The target is an immunity 53 family protein from Sphingobium.

Target sequence: MTDVGGRLATSCSLYRPATLFLIADICSLVDVGNMIEDNLNWLSQWYLAQCDGDWEHSYGVKIDTLDNPGWTIKINLTDTPMQDIAFERVQHGKIGDDFEEWQRSGSWWVARVEGHSFDVSCGPLDLSSAIGVFRRWVEASA

Starting nanobody, numbered sequentially along the chain: QVQLQESGGGLVQPGGSLRLSCAASGTTFSDTLMGWYRQAPGKERELVASITRSGRTFYAESVEGRFTISRDNVKNTLYLQMNSLKPEDTAMYYCRDAKSNSWGQGTQVTVSS

The two are predicted to dock like this:
Amino acid sequence: MTDVGGRLATSCSLYRPATLFLIADICSLVDVGNMIEDNLNWLSQWYLAQCDGDWEHSYGVKIDTLDNPGWTIKINLTDTPMQDIAFERVQHGKIGDDFEEWQRSGSWWVARVEGHSFDVSCGPLDLSSAIGVFRRWVEASA
Amino acid sequence: QVQLQESGGGLVQPGGSLRLSCAASGTTFSDTLMGWYRQAPGKERELVASITRSGRTFYAESVEGRFTISRDNVKNTLYLQMNSLKPEDTAMYYCRDAKSNSWGQGTQVTVSS
Repeated sequence: MTDVGGRLATSCSLYRPATLFLIADICSLVDVGNMIEDNLNWLSQWYLAQCDGDWEHSYGVKIDTLDNPGWTIKINLTDTPMQDIAFERVQHGKIGDDFEEWQRSGSWWVARVEGHSFDVSCGPLDLSSAIGVFRRWVEASA
Repeated sequence: QVQLQESGGGLVQPGGSLRLSCAASGTTFSDTLMGWYRQAPGKERELVASITRSGRTFYAESVEGRFTISRDNVKNTLYLQMNSLKPEDTAMYYCRDAKSNSWGQGTQVTVSS
């Protein structure tokens, strides 16, 4: 169970709060979790939409780990609606060069289009956010 | 400089057909994704159809089966064949060259009885 840090406590057994605030805050954390977009499912659906019996044999999506630590996602744009669409490079946070730097600096991602590929790298807890960068670009270009 | 000029819009009855054209100049037309967009009064511009360099086509759900995008790389012309037109297809239609991010000035399509 993850400590919520800047969020309220993890237990809903709680509601002796003197105020609705405490119950609302715990429920707000649950509601925020339920309202978070499912970017992995979105990416899965986007990938399926590119499949035509041919594209998925030549191209695709690759997700791998980095020893920063972190993740990398490479999405081939060839023959998709995103081919030739301009993308302005995005950076969030400070790129961690090793585990200790990540512990100090926290979340990060960097994204660019290189050649025919959308490339994003991110911190170990940022995979959903990294997918979100691609998703927002696709949705803004529609 | 890429220049795009749309034509073929007009007034048509529901169920009718129109063919839009977009003439392109000043570019390597065959080396870019091309698209048709539309904007109805009071609404945001929306993608209608796109066609890749290789000829793969993609359509908005609202027009699938009724509209056909095509390109002629010899004439540097993009087309949109619109069949079974509905009043909700009424909009200004724009051609886009994705690589240069160039837009035409638009052609009006009006579907009313």

None of these binders has been made or assayed, and all structures and effects on binding are computed predictions.

Q: What does Ser54Pro do in the binder's CDR2 loop?

A: Computed binding goes down sharply. Ser54 hydrogen-bonds to the target's Asp79, whereas the proline mutant cannot be placed reliably on the target. Proline has neither a hydroxyl nor a backbone NH, so it probably leaves this carboxylate without a partner. The starting design remains the baseline.

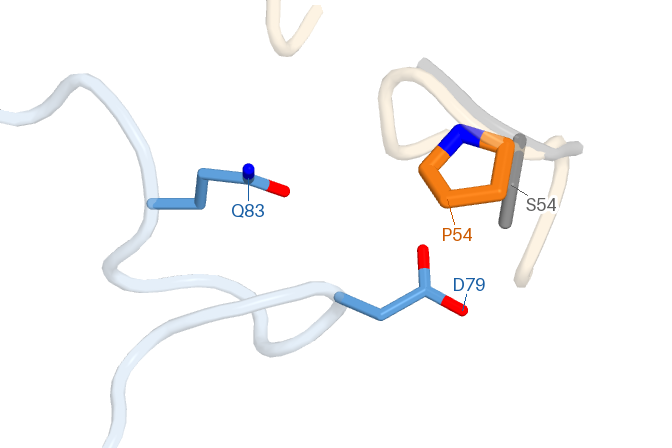
Ser54Pro laid onto the earlier pose near Asp79 and Gln83, with the old side chain gray, the new one orange and target residues blue. In every panel, a dashed line is a polar contact in that particular model; the text follows the consensus of the predictions, so the two can differ.

Q: How does Phe58Tyr, also in CDR2, fare?

A: It comes out far behind in the prediction. Phe58 rests against the target's Thr80 and Pro81, and with tyrosine the model finds no dependable binding arrangement. The added hydroxyl may lack room or a polar partner there.

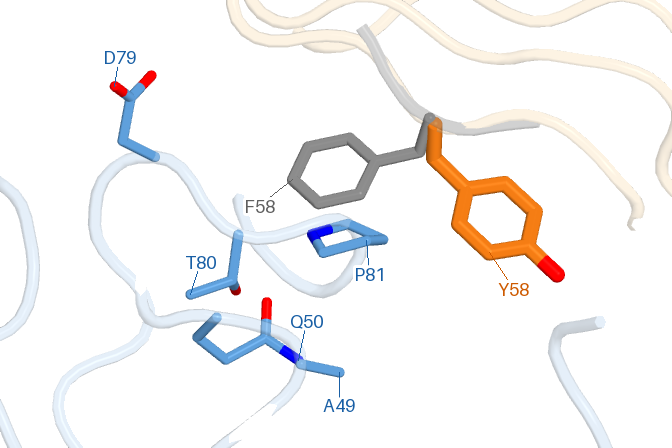
Phe58Tyr overlaid on the earlier pose, with target residues Gln50, Thr80 and Pro81.

Q: What happens with Lys99Pro in CDR3?

A: The mutant is much less likely to bind, by the model. Lys99 lies against the target's Asp84, while the proline version has no clear placement. Losing a long, positive side chain beside an acidic residue could be responsible, as could proline's constraint on the backbone.

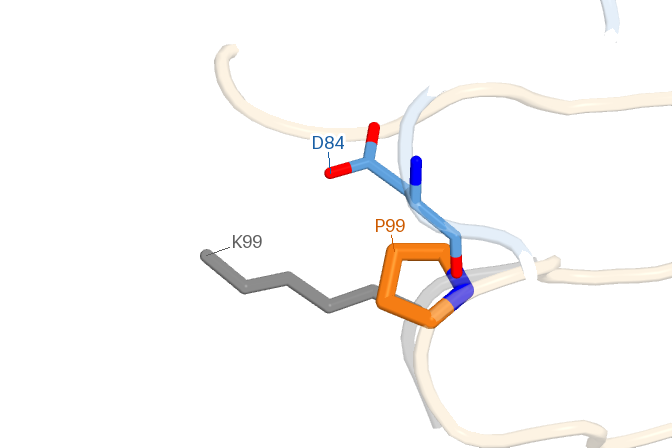
Lys99Pro superimposed on the earlier pose beside the target's Asp84.

Q: And Lys99Gly?

A: This too is expected to hurt badly. The contact with the target's Asp84 gives way to an uncertain complex. Since flexible glycine and rigid proline both fall so far, the simplest inference is that the lysine side chain itself matters. The binder keeps Lys99.

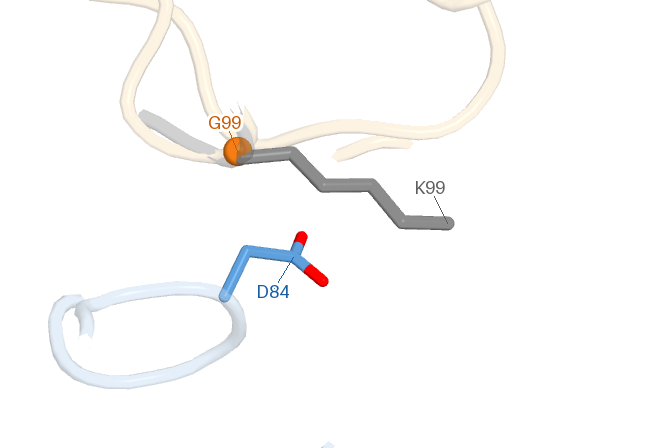
Lys99Gly set onto the earlier pose beside the target's Asp84.

Q: What is the effect of Leu33Asn in CDR1?

A: The modelled interaction gets stronger. Leu33 leans on the target's Pro81 and hydrogen-bonds through its backbone to Asp84; Asn33 instead bonds to the backbone of Thr80. An amide plausibly suits the exposed backbone of this target loop better than a hydrocarbon does.

The binder also repositions, which may contribute. Its Thr52 now meets the target's Thr80 and its Arg56 meets Trp55, while its Ala98 eases away from Asp84. This mutant becomes the baseline.

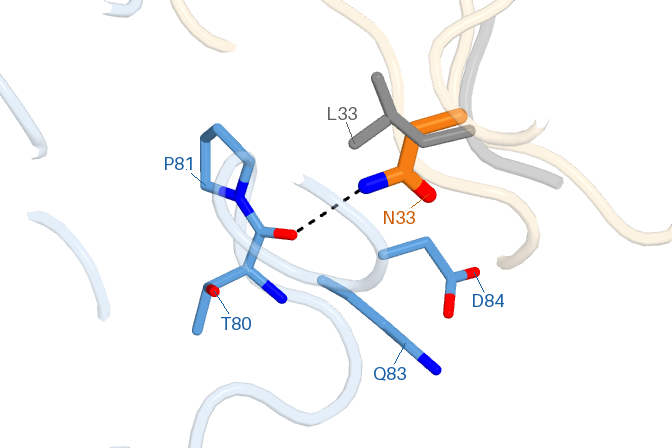
Leu33Asn with the target's Thr80, Pro81, Gln83 and Asp84.

Q: Where does Arg53Asn, in CDR2, leave the design?

A: Behind the baseline in the prediction. Arg53 lies along the target's Gln83 and forms a salt bridge with Asp84. Asparagine only grazes Asp79 and Gln83, and seems to lack the reach and positive charge that suit this acidic loop.

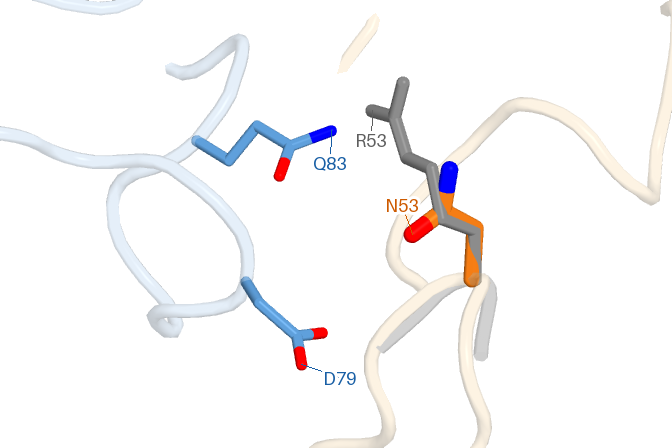
Arg53Asn near the target's Asp79 and Gln83, with the old binder laid onto the new pose.

Q: How does the model respond to Thr52Tyr in CDR2?

A: Computed binding drops steeply. Thr52 hydrogen-bonds to the target's Asp79 and nestles against both Asp79 and Thr80, but the tyrosine mutant has no trustworthy fit. Although tyrosine keeps a hydroxyl, it carries it at the end of a large ring, probably too far out for such a close contact.

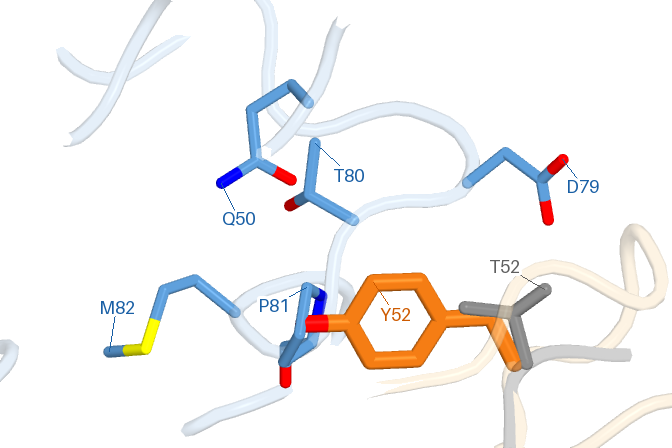
Thr52Tyr overlaid on the earlier pose, with target residues Asp79, Thr80 and Pro81.

Q: What comes of Ala98Leu in CDR3?

A: The modelled interaction gets weaker. Ala98 only brushes the target's Asp84 and Ile85. Leucine makes a real nonpolar contact with Ile85, but the binder's Arg53 loses its contact with Gln83. These contacts alone do not explain the result, though leucine's shape may be awkward here. Ala98 stays in the baseline.

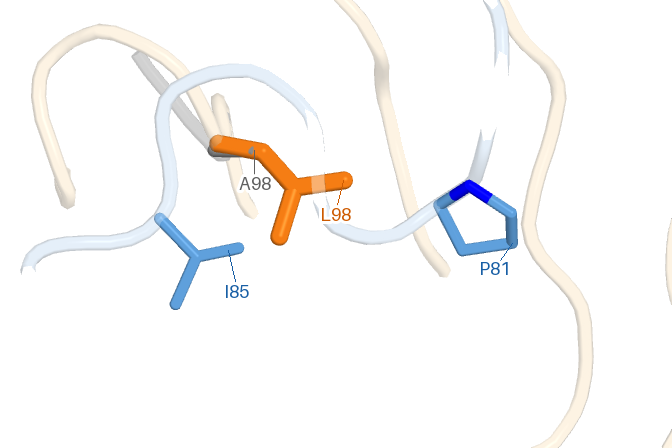
Ala98Leu with the target's Pro81 and Ile85.

Q: What does Ser54Gly do in CDR2?

A: It is expected to hurt, though less than proline did. Glycine still hydrogen-bonds to the target's Asp79, using its backbone, while the binder's Arg53 slips off Gln83. A backbone bond appears to be only a partial replacement for what serine offers.

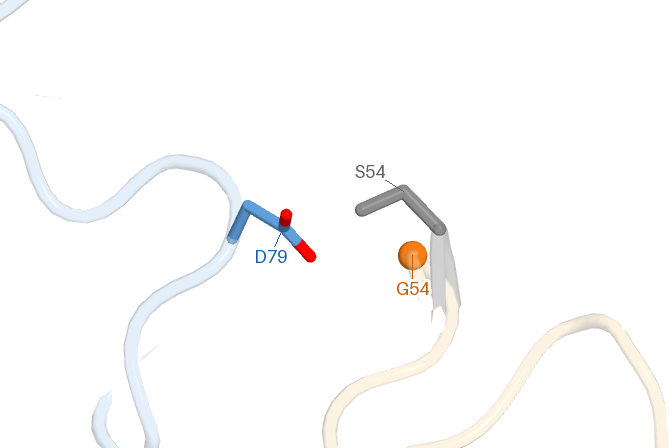
Ser54Gly beside the target's Asp79.

Q: How does Ser50Thr, in CDR2, compare with the baseline?

A: Computed binding goes up. Ser50 hardly reaches the target's Pro81, whereas threonine sits against it. The extra methyl group likely fills a small gap beside the nonpolar proline ring. The binder adjusts its position, and its Arg56 gives up close packing with Asp79 while keeping the hydrogen bond to that residue's backbone. The baseline now carries Asn33 and Thr50.

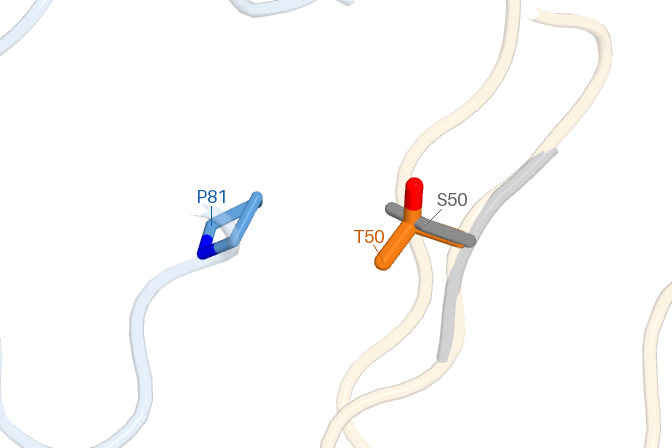
Ser50Thr beside the target's Pro81, with the old binder laid onto the new pose.

Q: What follows from Arg56Asp in CDR2?

A: By the model, the mutant is far less likely to bind. Arg56 hydrogen-bonds to the backbones of the target's Gln50 and Asp79, forms a salt bridge with Asp52 and lies against Trp55. With aspartate, no convincing complex emerges. A short, negative side chain presumably cannot span these partners and would be repelled by the acidic ones.

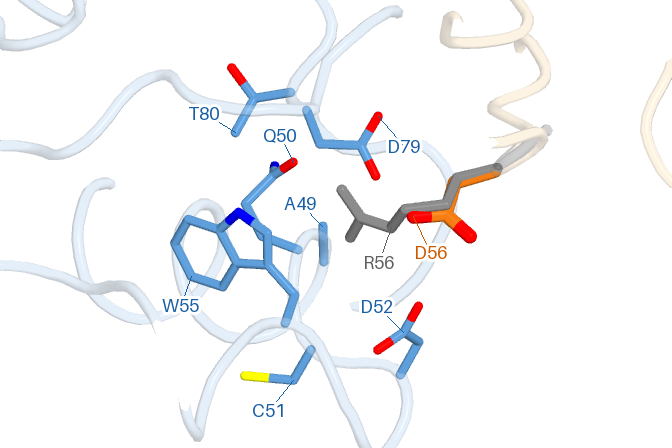
Arg56Asp set onto the earlier pose, with target residues Gln50, Asp52, Trp55 and Asp79.

Q: And the same substitution nearby, Arg53Asp?

A: Predicted binding falls a long way. In place of arginine's contact with the target's Gln83 and salt bridge with Asp84, aspartate brings a negative charge close to Asp79. The binder moves and its Arg56 gains a salt bridge with Asp79, but that does not compensate. Charge repulsion probably explains why this costs more than neutral asparagine did.

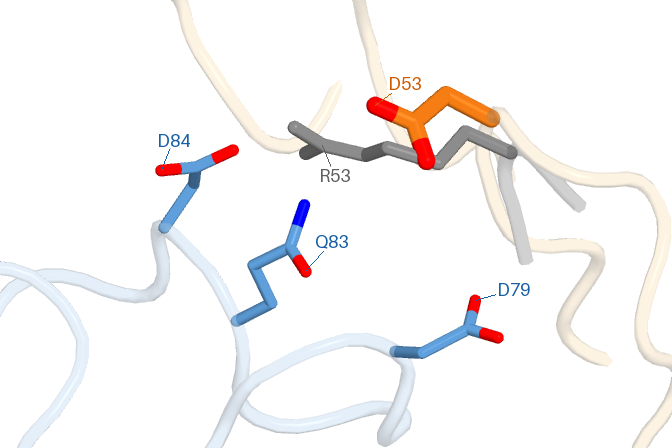
Arg53Asp with the target's Asp79, Gln83 and Asp84.

Q: What about Ser54Ile in CDR2?

A: The modelled interaction gets much weaker. Serine's hydrogen bond to the target's Asp79 is replaced by a complex the model cannot settle on. Isoleucine offers a bulky, greasy side chain to a carboxylate. Taken with proline and glycine, this suggests the position needs to be small and able to donate a hydrogen bond.

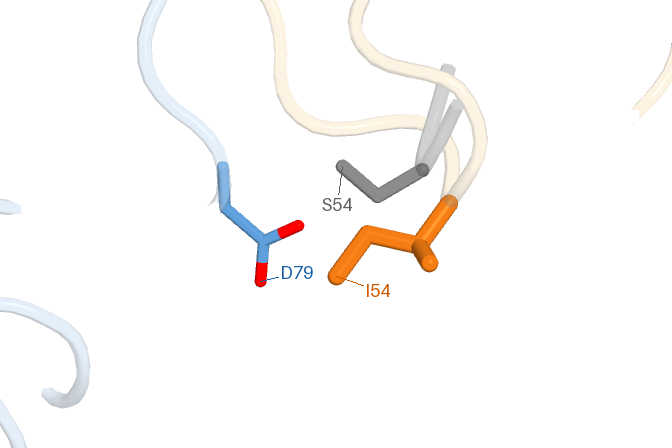
Ser54Ile beside the target's Asp79.

Q: How does Ala98Val turn out in CDR3?

A: It comes out ahead in the prediction. Where alanine only skims the target's Asp84 and Ile85, valine fits against both. The binder resettles, and its Arg53 loses both the Gln83 contact and the Asp84 salt bridge, so those are evidently dispensable in this arrangement.

Valine's compact branch may fill the space better than the longer leucine, although leucine was tried before Thr50 was present. Val98 joins Asn33 and Thr50 in the baseline.

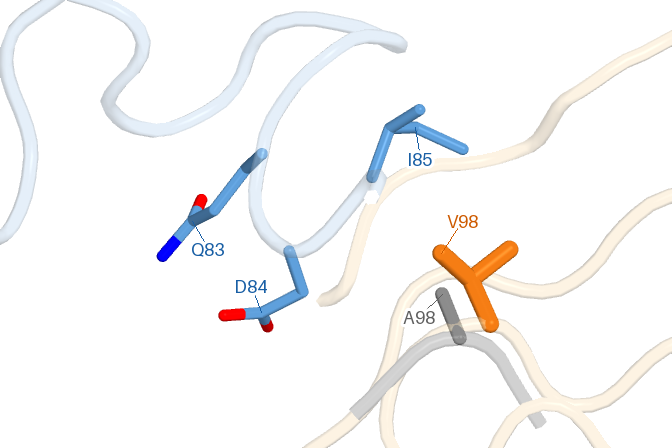
Ala98Val with the target's Gln83, Asp84 and Ile85.

Q: What does Thr52His do in CDR2?

A: It is expected to hurt greatly. Threonine hydrogen-bonds to the target's Asp79 and fits closely against Asp79 and Thr80, while the histidine mutant's placement is unresolved. Histidine can donate a hydrogen bond, but like tyrosine it probably brings too much bulk.

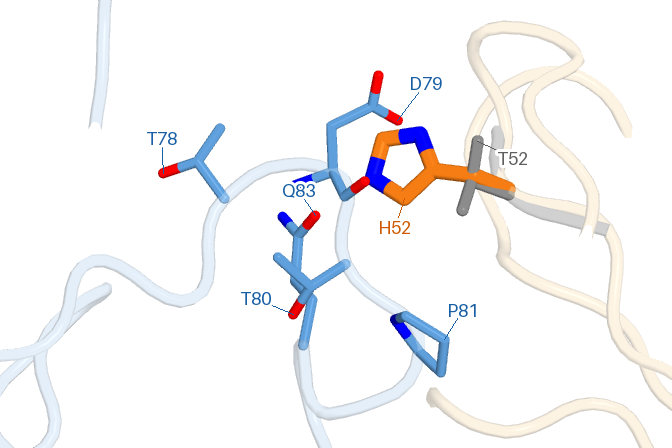
Thr52His superimposed on the earlier pose, with target residues Asp79, Thr80 and Pro81.

Q: What happens when Phe58Tyr is made on the current baseline?

A: Computed binding again goes down sharply. The binder's Phe58 by now rests against the target's Gln50 and Pro81, and tyrosine once more yields no reliable complex. The same result in two backgrounds supports the idea that this spot does not accommodate a hydroxyl on the ring.

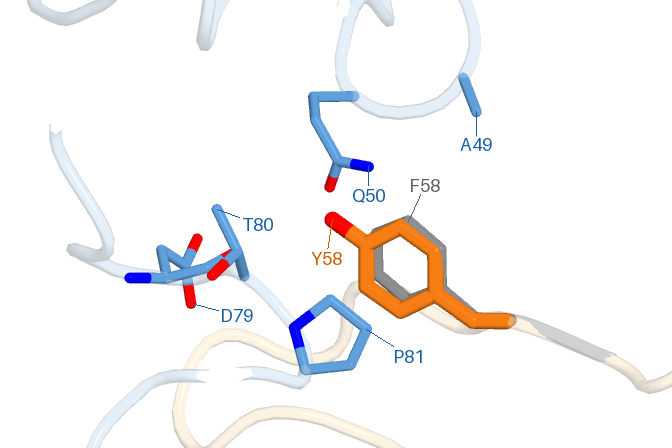
Phe58Tyr laid onto the preceding baseline's pose, with target residues Gln50, Thr80 and Pro81.

Q: How does Thr52Trp fare in CDR2?

A: The model makes it much less likely to bind. Threonine's hydrogen bond to the target's Asp79 and snug fit with Asp79 and Thr80 give way to no credible arrangement. Tyrosine, histidine and tryptophan all behave alike, pointing to a space too tight for a ring. The baseline keeps Thr52.

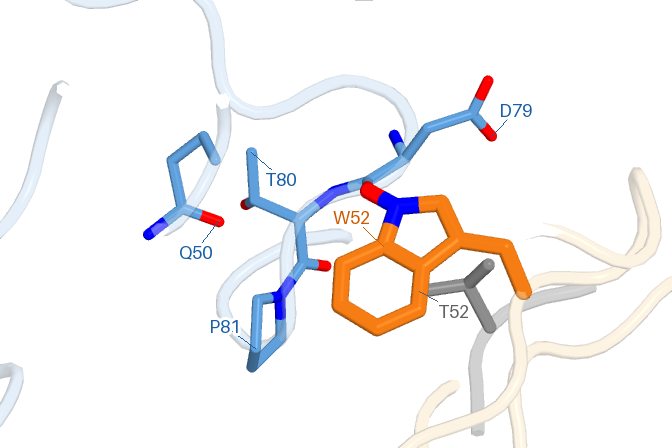
Thr52Trp overlaid on the earlier pose, with target residues Asp79, Thr80 and Pro81.

The best design combines Leu33Asn, Ser50Thr and Ala98Val. It comes out far ahead of the start in the prediction, and its interface is modelled with confidence.

Final sequence: QVQLQESGGGLVQPGGSLRLSCAASGTTFSDTNMGWYRQAPGKERELVATITRSGRTFYAESVEGRFTISRDNVKNTLYLQMNSLKPEDTAMYYCRDVKSNSWGQGTQVTVSS

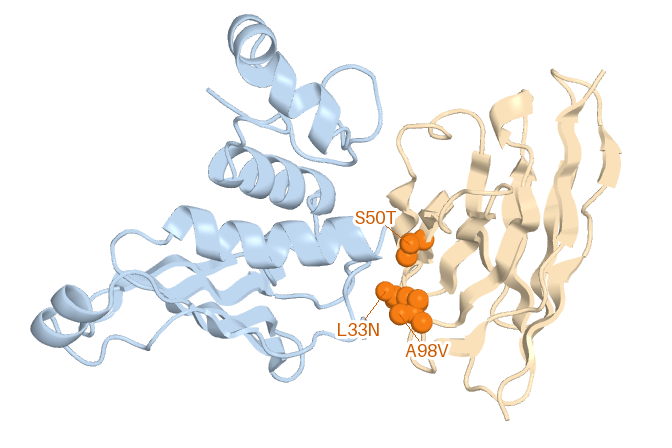
The whole final complex, with the target pale blue, the binder pale orange and the side chains that differ from the start as orange spheres.

Q: What does this target want from a binder?

A: The predictions favor a close fit along the target's acidic loop from Asp79 to Ile85. Small polar side chains suit its first part: the binder's Thr52 and Ser54 hydrogen-bond to Asp79, and Asn33 to the backbone of Thr80. The target's Pro81 is best covered by the binder's Thr50 and the plain ring of Phe58, while compact Val98 fits Asp84 and Ile85. The binder's framework Leu47 also touches the target's Ala142, though it was never varied.

Long, positive side chains are favored around the target's acidic residues. The binder's Arg56 links Gln50, Asp52, Trp55 and Asp79, and Lys99 lies against Asp84. Arginine also beat both alternatives at binder position 53, although its contacts fade in the final design.

In the binder, the predictions argue against negative charge at 53 or 56, aromatic rings at 52, tyrosine at 58, proline, isoleucine or glycine at 54, leucine at 98, and proline or glycine at 99. The computed gains come from modest substitutions at the binder's 33, 50 and 98, a new backbone-binding amide and slightly larger branched side chains, with the hydrogen bonds to the target's Asp79 left intact.